Engineer: The target is tRNA1(Val) (adenine(37)-N6)-methyltransferase from a Bacteroidales bacterium: MNSPITPSGEKRFRFKQFSLTDAGCAMKIGTDGVLLGSIAATYPADHILDVGTGCGLIALMIAQKSRGQITAIEVDPEAVAVARQNVQDSPWPEKIRVVHARFQDFVVSNDQRFDLVVCNPPFFLNSLLSPDAGRNIARHAESLPPDELLAGVKNKLSLNGNFLMVAPAEQEKYWLEAAQKEELFCRSLFRIFPKPGVKPKRVILGFSPLKGQMKSEKLIIETGHRHMFTEEYQSWTRDYYLHF

Our first template, the design to beat, is this 93-residue minibinder: GVNLSEKEILKVLKKFMRRIVKQKSDDVDEDEEAPVEVSKDGDILKFEAEKRQPHGNSSPLRAEFNLKTQELTVKLGFNRQSVKLKYIVKALQ

The two are predicted to dock like this:
Amino acid sequence: MNSPITPSGEKRFRFKQFSLTDAGCAMKIGTDGVLLGSIAATYPADHILDVGTGCGLIALMIAQKSRGQITAIEVDPEAVAVARQNVQDSPWPEKIRVVHARFQDFVVSNDQRFDLVVCNPPFFLNSLLSPDAGRNIARHAESLPPDELLAGVKNKLSLNGNFLMVAPAEQEKYWLEAAQKEELFCRSLFRIFPKPGVKPKRVILGFSPLKGQMKSEKLIIETGHRHMFTEEYQSWTRDYYLHF
Amino acid sequence: GVNLSEKEILKVLKKFMRRIVKQKSDDVDEDEEAPVEVSKDGDILKFEAEKRQPHGNSSPLRAEFNLKTQELTVKLGFNRQSVKLKYIVKALQ
């Protein structure tokens, strides 16, 4: 039995201005969340929505730089408890409200609009299966499928709002097409490369309800020497990672 | 149903799990193969795979395969998705 009642024995991830734990959360802290949070924190916004906040990582990263009010939604009650404690222990407990809800339910029960919506969505098997097989994936009640995510985001975005998400690079075309069906248009695209000379592994996509010119960028994490990070990766994450 | 032996099913599912882990991993060295641990509890095959990340805690991937229904259930963050073996076999061909 792990000692779940001794929080001091749990690993904490330390950033320059805050620390948190992802113990008890299904989705752990990783580069996907840190990069998404780093980019999201540069968007000016008064009302921010973090969909599927997990341990609260992205919400806390945004709170470090933004004066806005953050609503962080999570369906998993254990993760909600962890996120609430992380927020309470942070320098900005007044900026973040953690809401225990299915996103779909939040959408129909809440009239608020948001200037910035952020989501690090879970991986979906669709990209690993043939198109006809994808229609036969059974999903459980706590799931948030891409179509329900995008429809809800369209409902909650203000007219000048932005939706930021991270996804596997293989899903770039899928997400662009799915979002366009909801009249969410890509305005920002980061292709994330683990090192030079390889295929991208992730994309960070920025959508708006308003059409406009898309800005496309590359971000290479490592120089080609393992654990030696590029200046551009360090620049995006420097305000957070202790050793950058 | 798919007419494969348990040994063949195990081989197929380990390959599929490694494919999921490869897409999910932050690891910059794509040549490194993630270990997949398997155990059996009655008619259920349990899979666990894990990769370390440069700046974070490891993120275990867990899945269960029911030998009777031939259905794999994968826990992806907060989502649980189930797929029949026949579609997994098709995807790996």

Where does it sit?

Analyst: Its first helix lies against target Phe123, Leu125 and Leu128, the following loop reaches target Thr31 and Arg202, and strand 5 pairs with target Ala138 and His140. All structures and binding effects here are computed and would need experimental confirmation.

Engineer: Binder loop residue Val28 rests against target Pro194 and Glu222, while binder Ser58 grazes target Lys28. How does V28M/S58T change binding?

Analyst: Predicted binding stays as is, and so does the template. The mutant has no reliable pose to interpret.

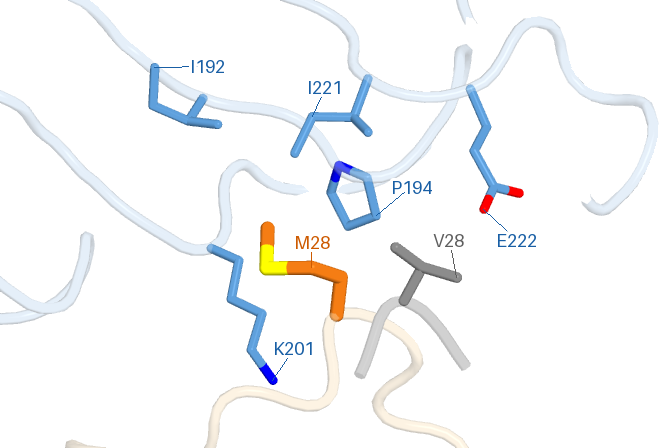
V28M (old side chain gray, new orange) near target Pro194 and Glu222 (blue). These views use one predicted model apiece and draw its polar contacts as dashes; some don't hold up in repeat predictions, and the text doesn't count them.

Engineer: In another binder loop, Pro54 brushes target Phe229, and His55 contacts target Phe229, Tyr233, Tyr241 and Phe244. Would P54Y/H55F bind any differently?

Analyst: Yes, more strongly by prediction, making it the template. Binder Tyr54 meets target Thr31 and Glu222, while Phe55 settles against target Phe13, Ile29, Gly30 and Tyr241. A nonpolar ring plausibly suits that greasy patch, though either substitution could be responsible.

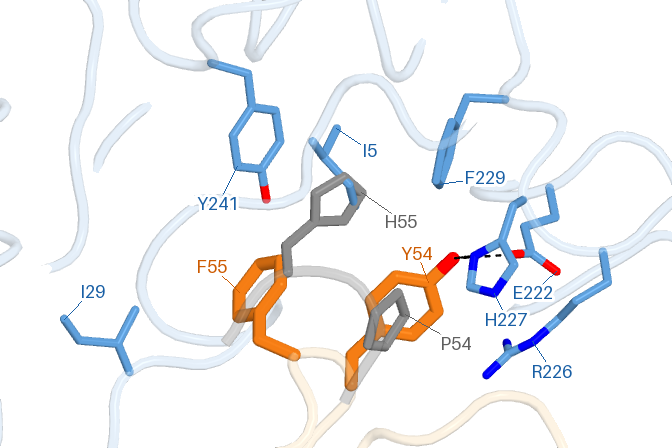
P54Y/H55F near target Ile29, Glu222, Phe229 and Tyr241.

Engineer: Binder Ile20, in helix 1, touches target Phe123, Leu125 and Leu128; binder Ser25 makes backbone hydrogen bonds to target Lys201 and Arg202. Would I20V/S25V be worse or better?

Analyst: Neither, in the predictions, so the template stays. Of those partners, the smaller Val20 keeps only Leu128, and Val25 none. New packing by binder Val74 and Leu76 may compensate.

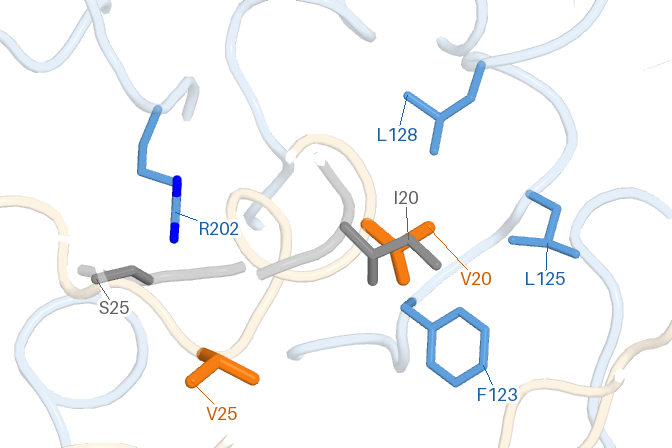
I20V/S25V near target Phe123, Leu128 and Arg202.

Engineer: S25K/F78I alters that serine and binder Phe78, a loop residue against target Val75, Asp76, Pro77 and Glu142. What happens?

Analyst: It erodes predicted binding. Binder Lys25 loses the backbone bonds, and Ile78 reaches only target Val75 and Asp76. Since the previous mutant tolerates losing those bonds, the missing ring is the likelier cause.

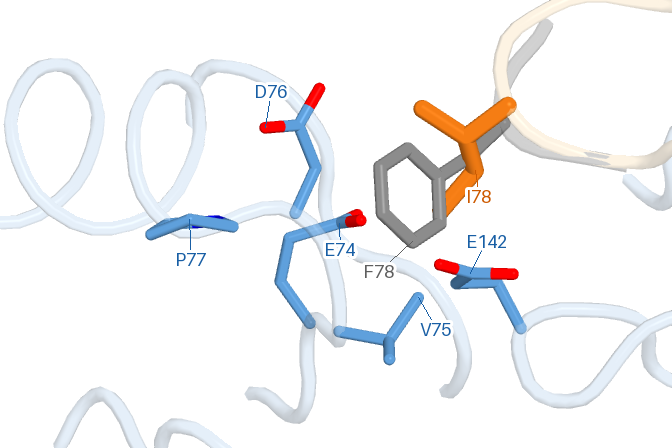
F78I near target Val75, Asp76, Pro77 and Glu142.

Engineer: On binder strand 5, Gln81 hydrogen-bonds to the backbone of target Phe123 and Leu125, nestling against Phe124 and Ile137. Binder Ser82 pairs with target Ala138. Would Q81R/S82R bind differently?

Analyst: Yes, far more weakly by prediction, with no dependable pose. Long, charged side chains may fit this closely paired stretch poorly.

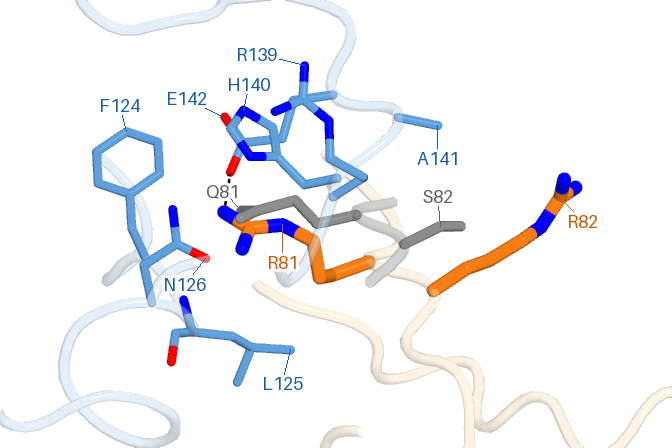
Q81R/S82R near target Phe124, Leu125, Arg139 and His140.

Engineer: Binder Asp27 forms a salt bridge with target Arg226, and binder Phe55 covers the greasy patch. Is D27E/F55A worse or better?

Analyst: Far worse, as modelled, and the binder cannot be placed confidently. Glutamate preserves the charge, so suspicion falls on removing the ring.

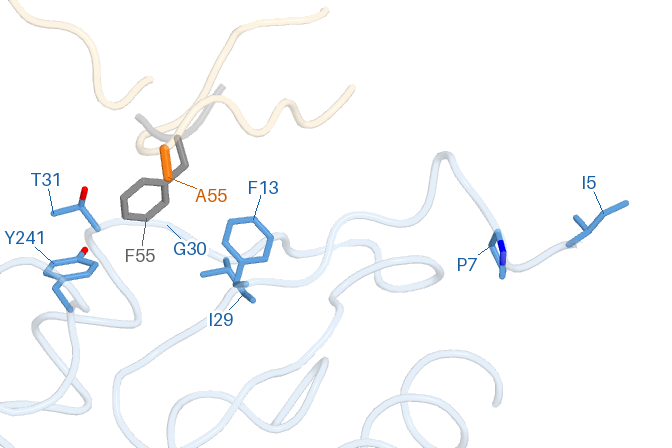
F55A near target Phe13, Ile29 and Tyr241.

Engineer: F55Q/R80L replaces that ring and binder Arg80, whose backbone bonds to target His140 and Ser143. What is the effect?

Analyst: Computed binding weakens. Binder Leu80 still pairs with target His140, but Gln55 trades nonpolar packing for hydrogen bonds to target Tyr233 and Tyr241, apparently a poor exchange.

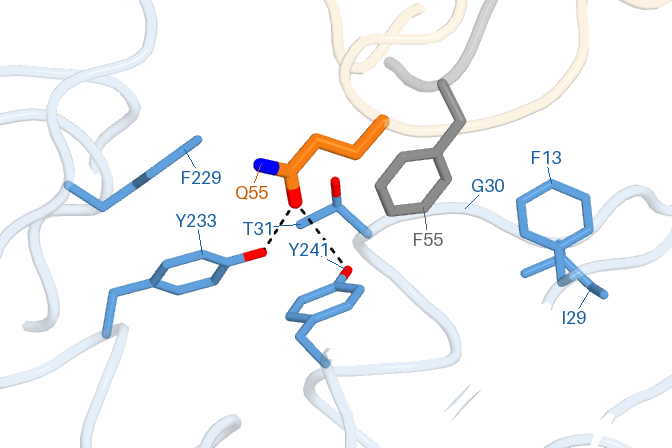
F55Q near target Phe13, Tyr233 and Tyr241.

Engineer: Binder Ser25 bonds to target Lys201 and Arg202, and binder Gln81 to target Phe123 and Leu125. Would S25V/Q81M differ from the template?

Analyst: Yes, it is expected to bind far more weakly, and no trustworthy pose emerges. S25V is tolerated alongside I20V, which points toward the methionine or the combination.

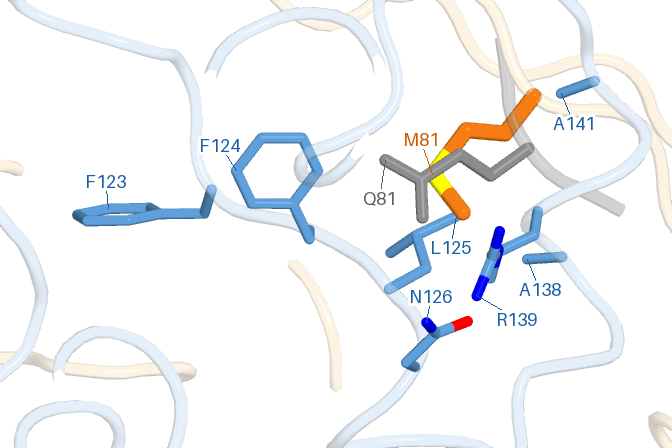
Q81M near target Phe123, Phe124 and Leu125.

Engineer: Binder loop residue Asp29 also pairs its charge with target Arg226. Would D29S/F55T, again taking the ring off the greasy patch, be worse or better?

Analyst: Worse, by prediction. Binder Ser29 hydrogen-bonds to target Arg226 instead. Binder Thr55 gains a backbone bond to target Lys11 but retains only Phe13 of the patch, probably being too small to cover it.

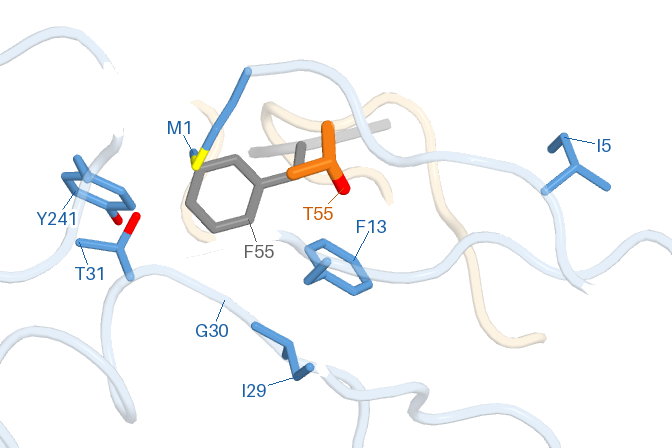
F55T near target Phe13, Ile29 and Tyr241.

Engineer: How does F78M/Q81M change binding, replacing the binder's ring beside target Pro77 and its amide beside target Phe123?

Analyst: It lowers predicted affinity. Binder Met78 touches only target Asp76. Binder Met81 contacts target Phe123, Leu125 and His140 without hydrogen bonds, and binder Arg80 stops pairing with His140. Both reduced packing and a disturbed strand could contribute.

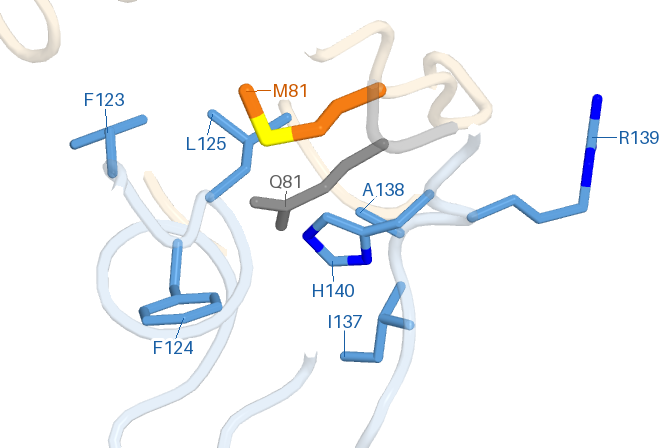
Q81M near target Phe123, Leu125 and His140.

Engineer: Binder Gln53, on strand 2, skims target Ile29 and Gly30; binder Ala91, in helix 2, touches target Leu129. Would Q53L/A91N bind any differently?

Analyst: Yes, more weakly in the model. Binder Asn91 adds a hydrogen bond to the backbone of target Leu128, but Leu53 hardly engages. Binder Phe55 also loses target Phe13 and Ile29, which may outweigh the gains.

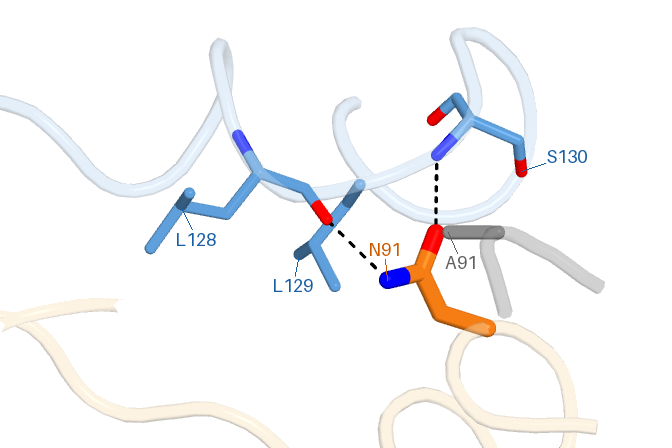
A91N near target Leu128, Leu129 and Ser130.

Engineer: Binder Gln23, in helix 1, contacts target Phe123 and Pro168 and hydrogen-bonds to Ser127 and Arg202. Is Q23L/Q53Y, also replacing the loosely engaged Gln53, worse or better?

Analyst: Better, by prediction, and it becomes the template. Binder Leu23 gives up the Ser127 bond but adds target Leu128 and Glu170. Binder Tyr53 lies against target Met27 and Lys28, bonding to the latter's backbone. Both plausibly bury more nonpolar surface, so neither gets sole credit.

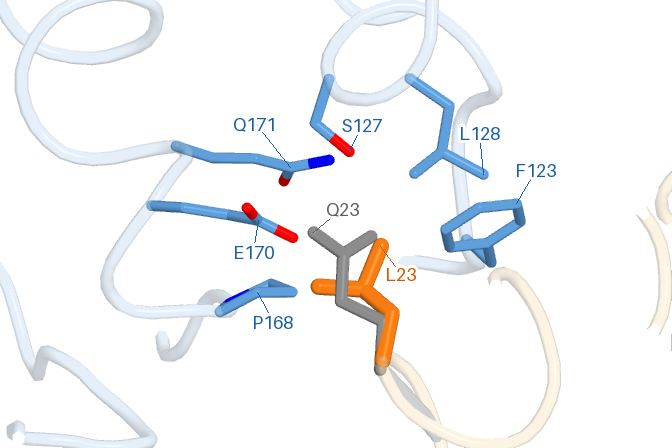
Q23L near target Phe123, Leu128, Pro168 and Glu170.

Engineer: What does Y53E/F55Y do, replacing that tyrosine and adding a hydroxyl to the ring on the greasy patch?

Analyst: It erodes modelled binding. Binder Glu53 finds no lasting partner, and Tyr55 leaves the patch for target Phe229. Lost packing at either position could explain this; even a hydroxyl may be unwelcome in the patch.

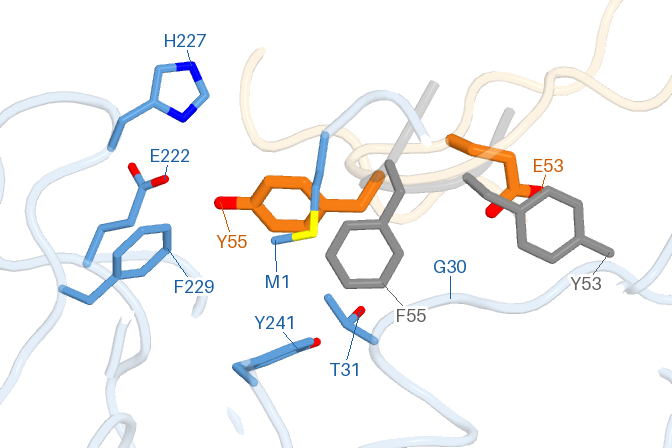
Y53E/F55Y near target Gly30, Phe229 and Tyr241.

Engineer: In the binder's helices, Arg19 touches target Leu128, while Tyr87 touches target Ala133 and hydrogen-bonds to Asn136. Would R19K/Y87E bind differently?

Analyst: No, predicted binding is essentially unchanged, and the template stays. Binder Lys19 keeps its partner, while Glu87 merely grazes target Leu129, suggesting the tyrosine's contacts are dispensable.

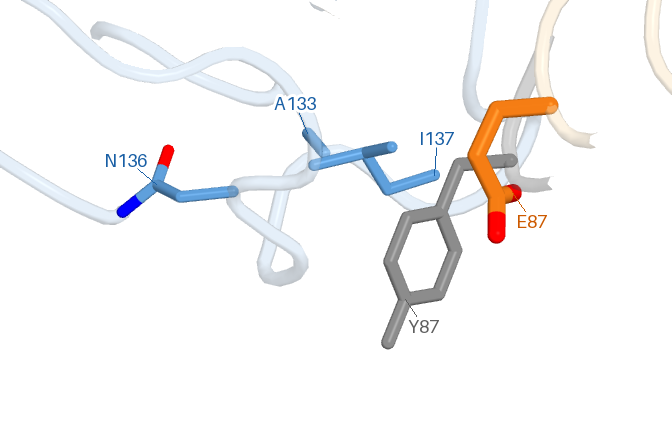
Y87E near target Ala133, Asn136 and Ile137.

Engineer: Binder loop residue Asp26 hydrogen-bonds to target Thr31, close to like-charged Asp32. Binder Leu76, on strand 4, scarcely reaches target Phe123. Would D26E/L76F be worse or better?

Analyst: Better, as computed, so it is the new template. Binder Glu26 keeps the Thr31 bonds and adds packing against target Gly30 and Asp32, plus a bond to the Asp32 backbone, although the like charges remain close. Binder Phe76 meets target Ala26 and Met27. Extra reach may help at either position.

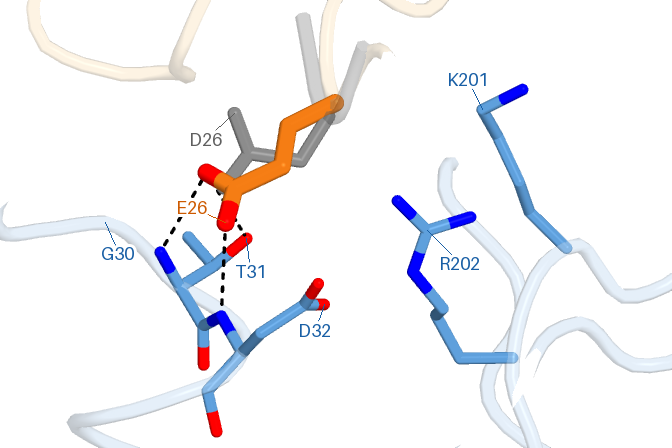
D26E near target Gly30, Thr31 and Asp32.

Engineer: How does F76W/Q81N change binding, enlarging that ring and shortening the amide bonded to target Phe123 and Leu125?

Analyst: It leaves predicted binding about level and is not carried forward. Binder Trp76 adds target Pro122; Asn81 loses the hydrogen bonds but still touches target Leu125 and Ile137. Either tryptophan compensates, or a neutral amide's fit matters more than those bonds.

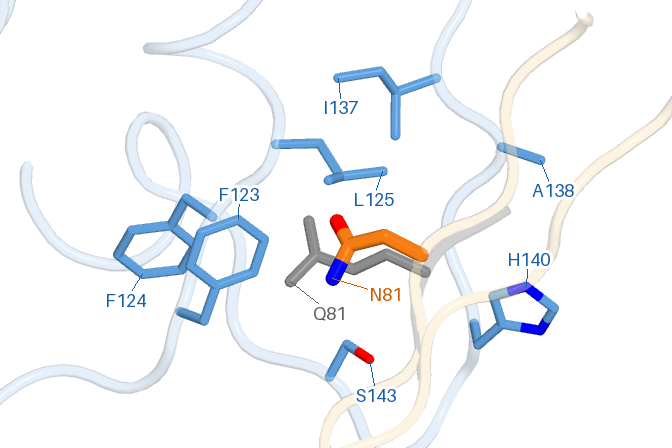
Q81N near target Phe123, Leu125 and Ile137.

Engineer: Which design comes out best overall?

Analyst: The one carrying Q23L/D26E/Q53Y/P54Y/H55F/L76F, which has a confidently modelled interface and is predicted to bind far better than the start: GVNLSEKEILKVLKKFMRRIVKLKSEDVDEDEEAPVEVSKDGDILKFEAEKRYYFGNSSPLRAEFNLKTQELTVKFGFNRQSVKLKYIVKALQ

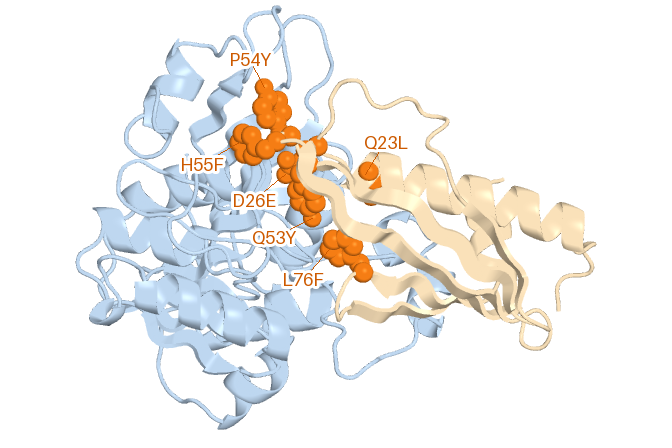
The final complex, with the target pale blue, the binder pale orange and substituted side chains as orange spheres.

Engineer: What does this target want from a binder?

Analyst: The predictions favor aromatic packing around target residues 26 to 31, supplied by binder Tyr53, Tyr54, Phe55 and Phe76. They also favor binder Leu23 against target Leu128 and Pro168, and binder Glu26 reaching the backbone of target Thr31 and Asp32. These gains come in pairs, so individual contributions remain uncertain.

They support keeping a ring at binder position 78 and a neutral amide at 81, while 19, 20 and 87 appear more forgiving. They disfavor mutants with small or polar replacements at 55, even tyrosine, as well as those with glutamate at 53, methionine at 81, or arginines at 81 and 82.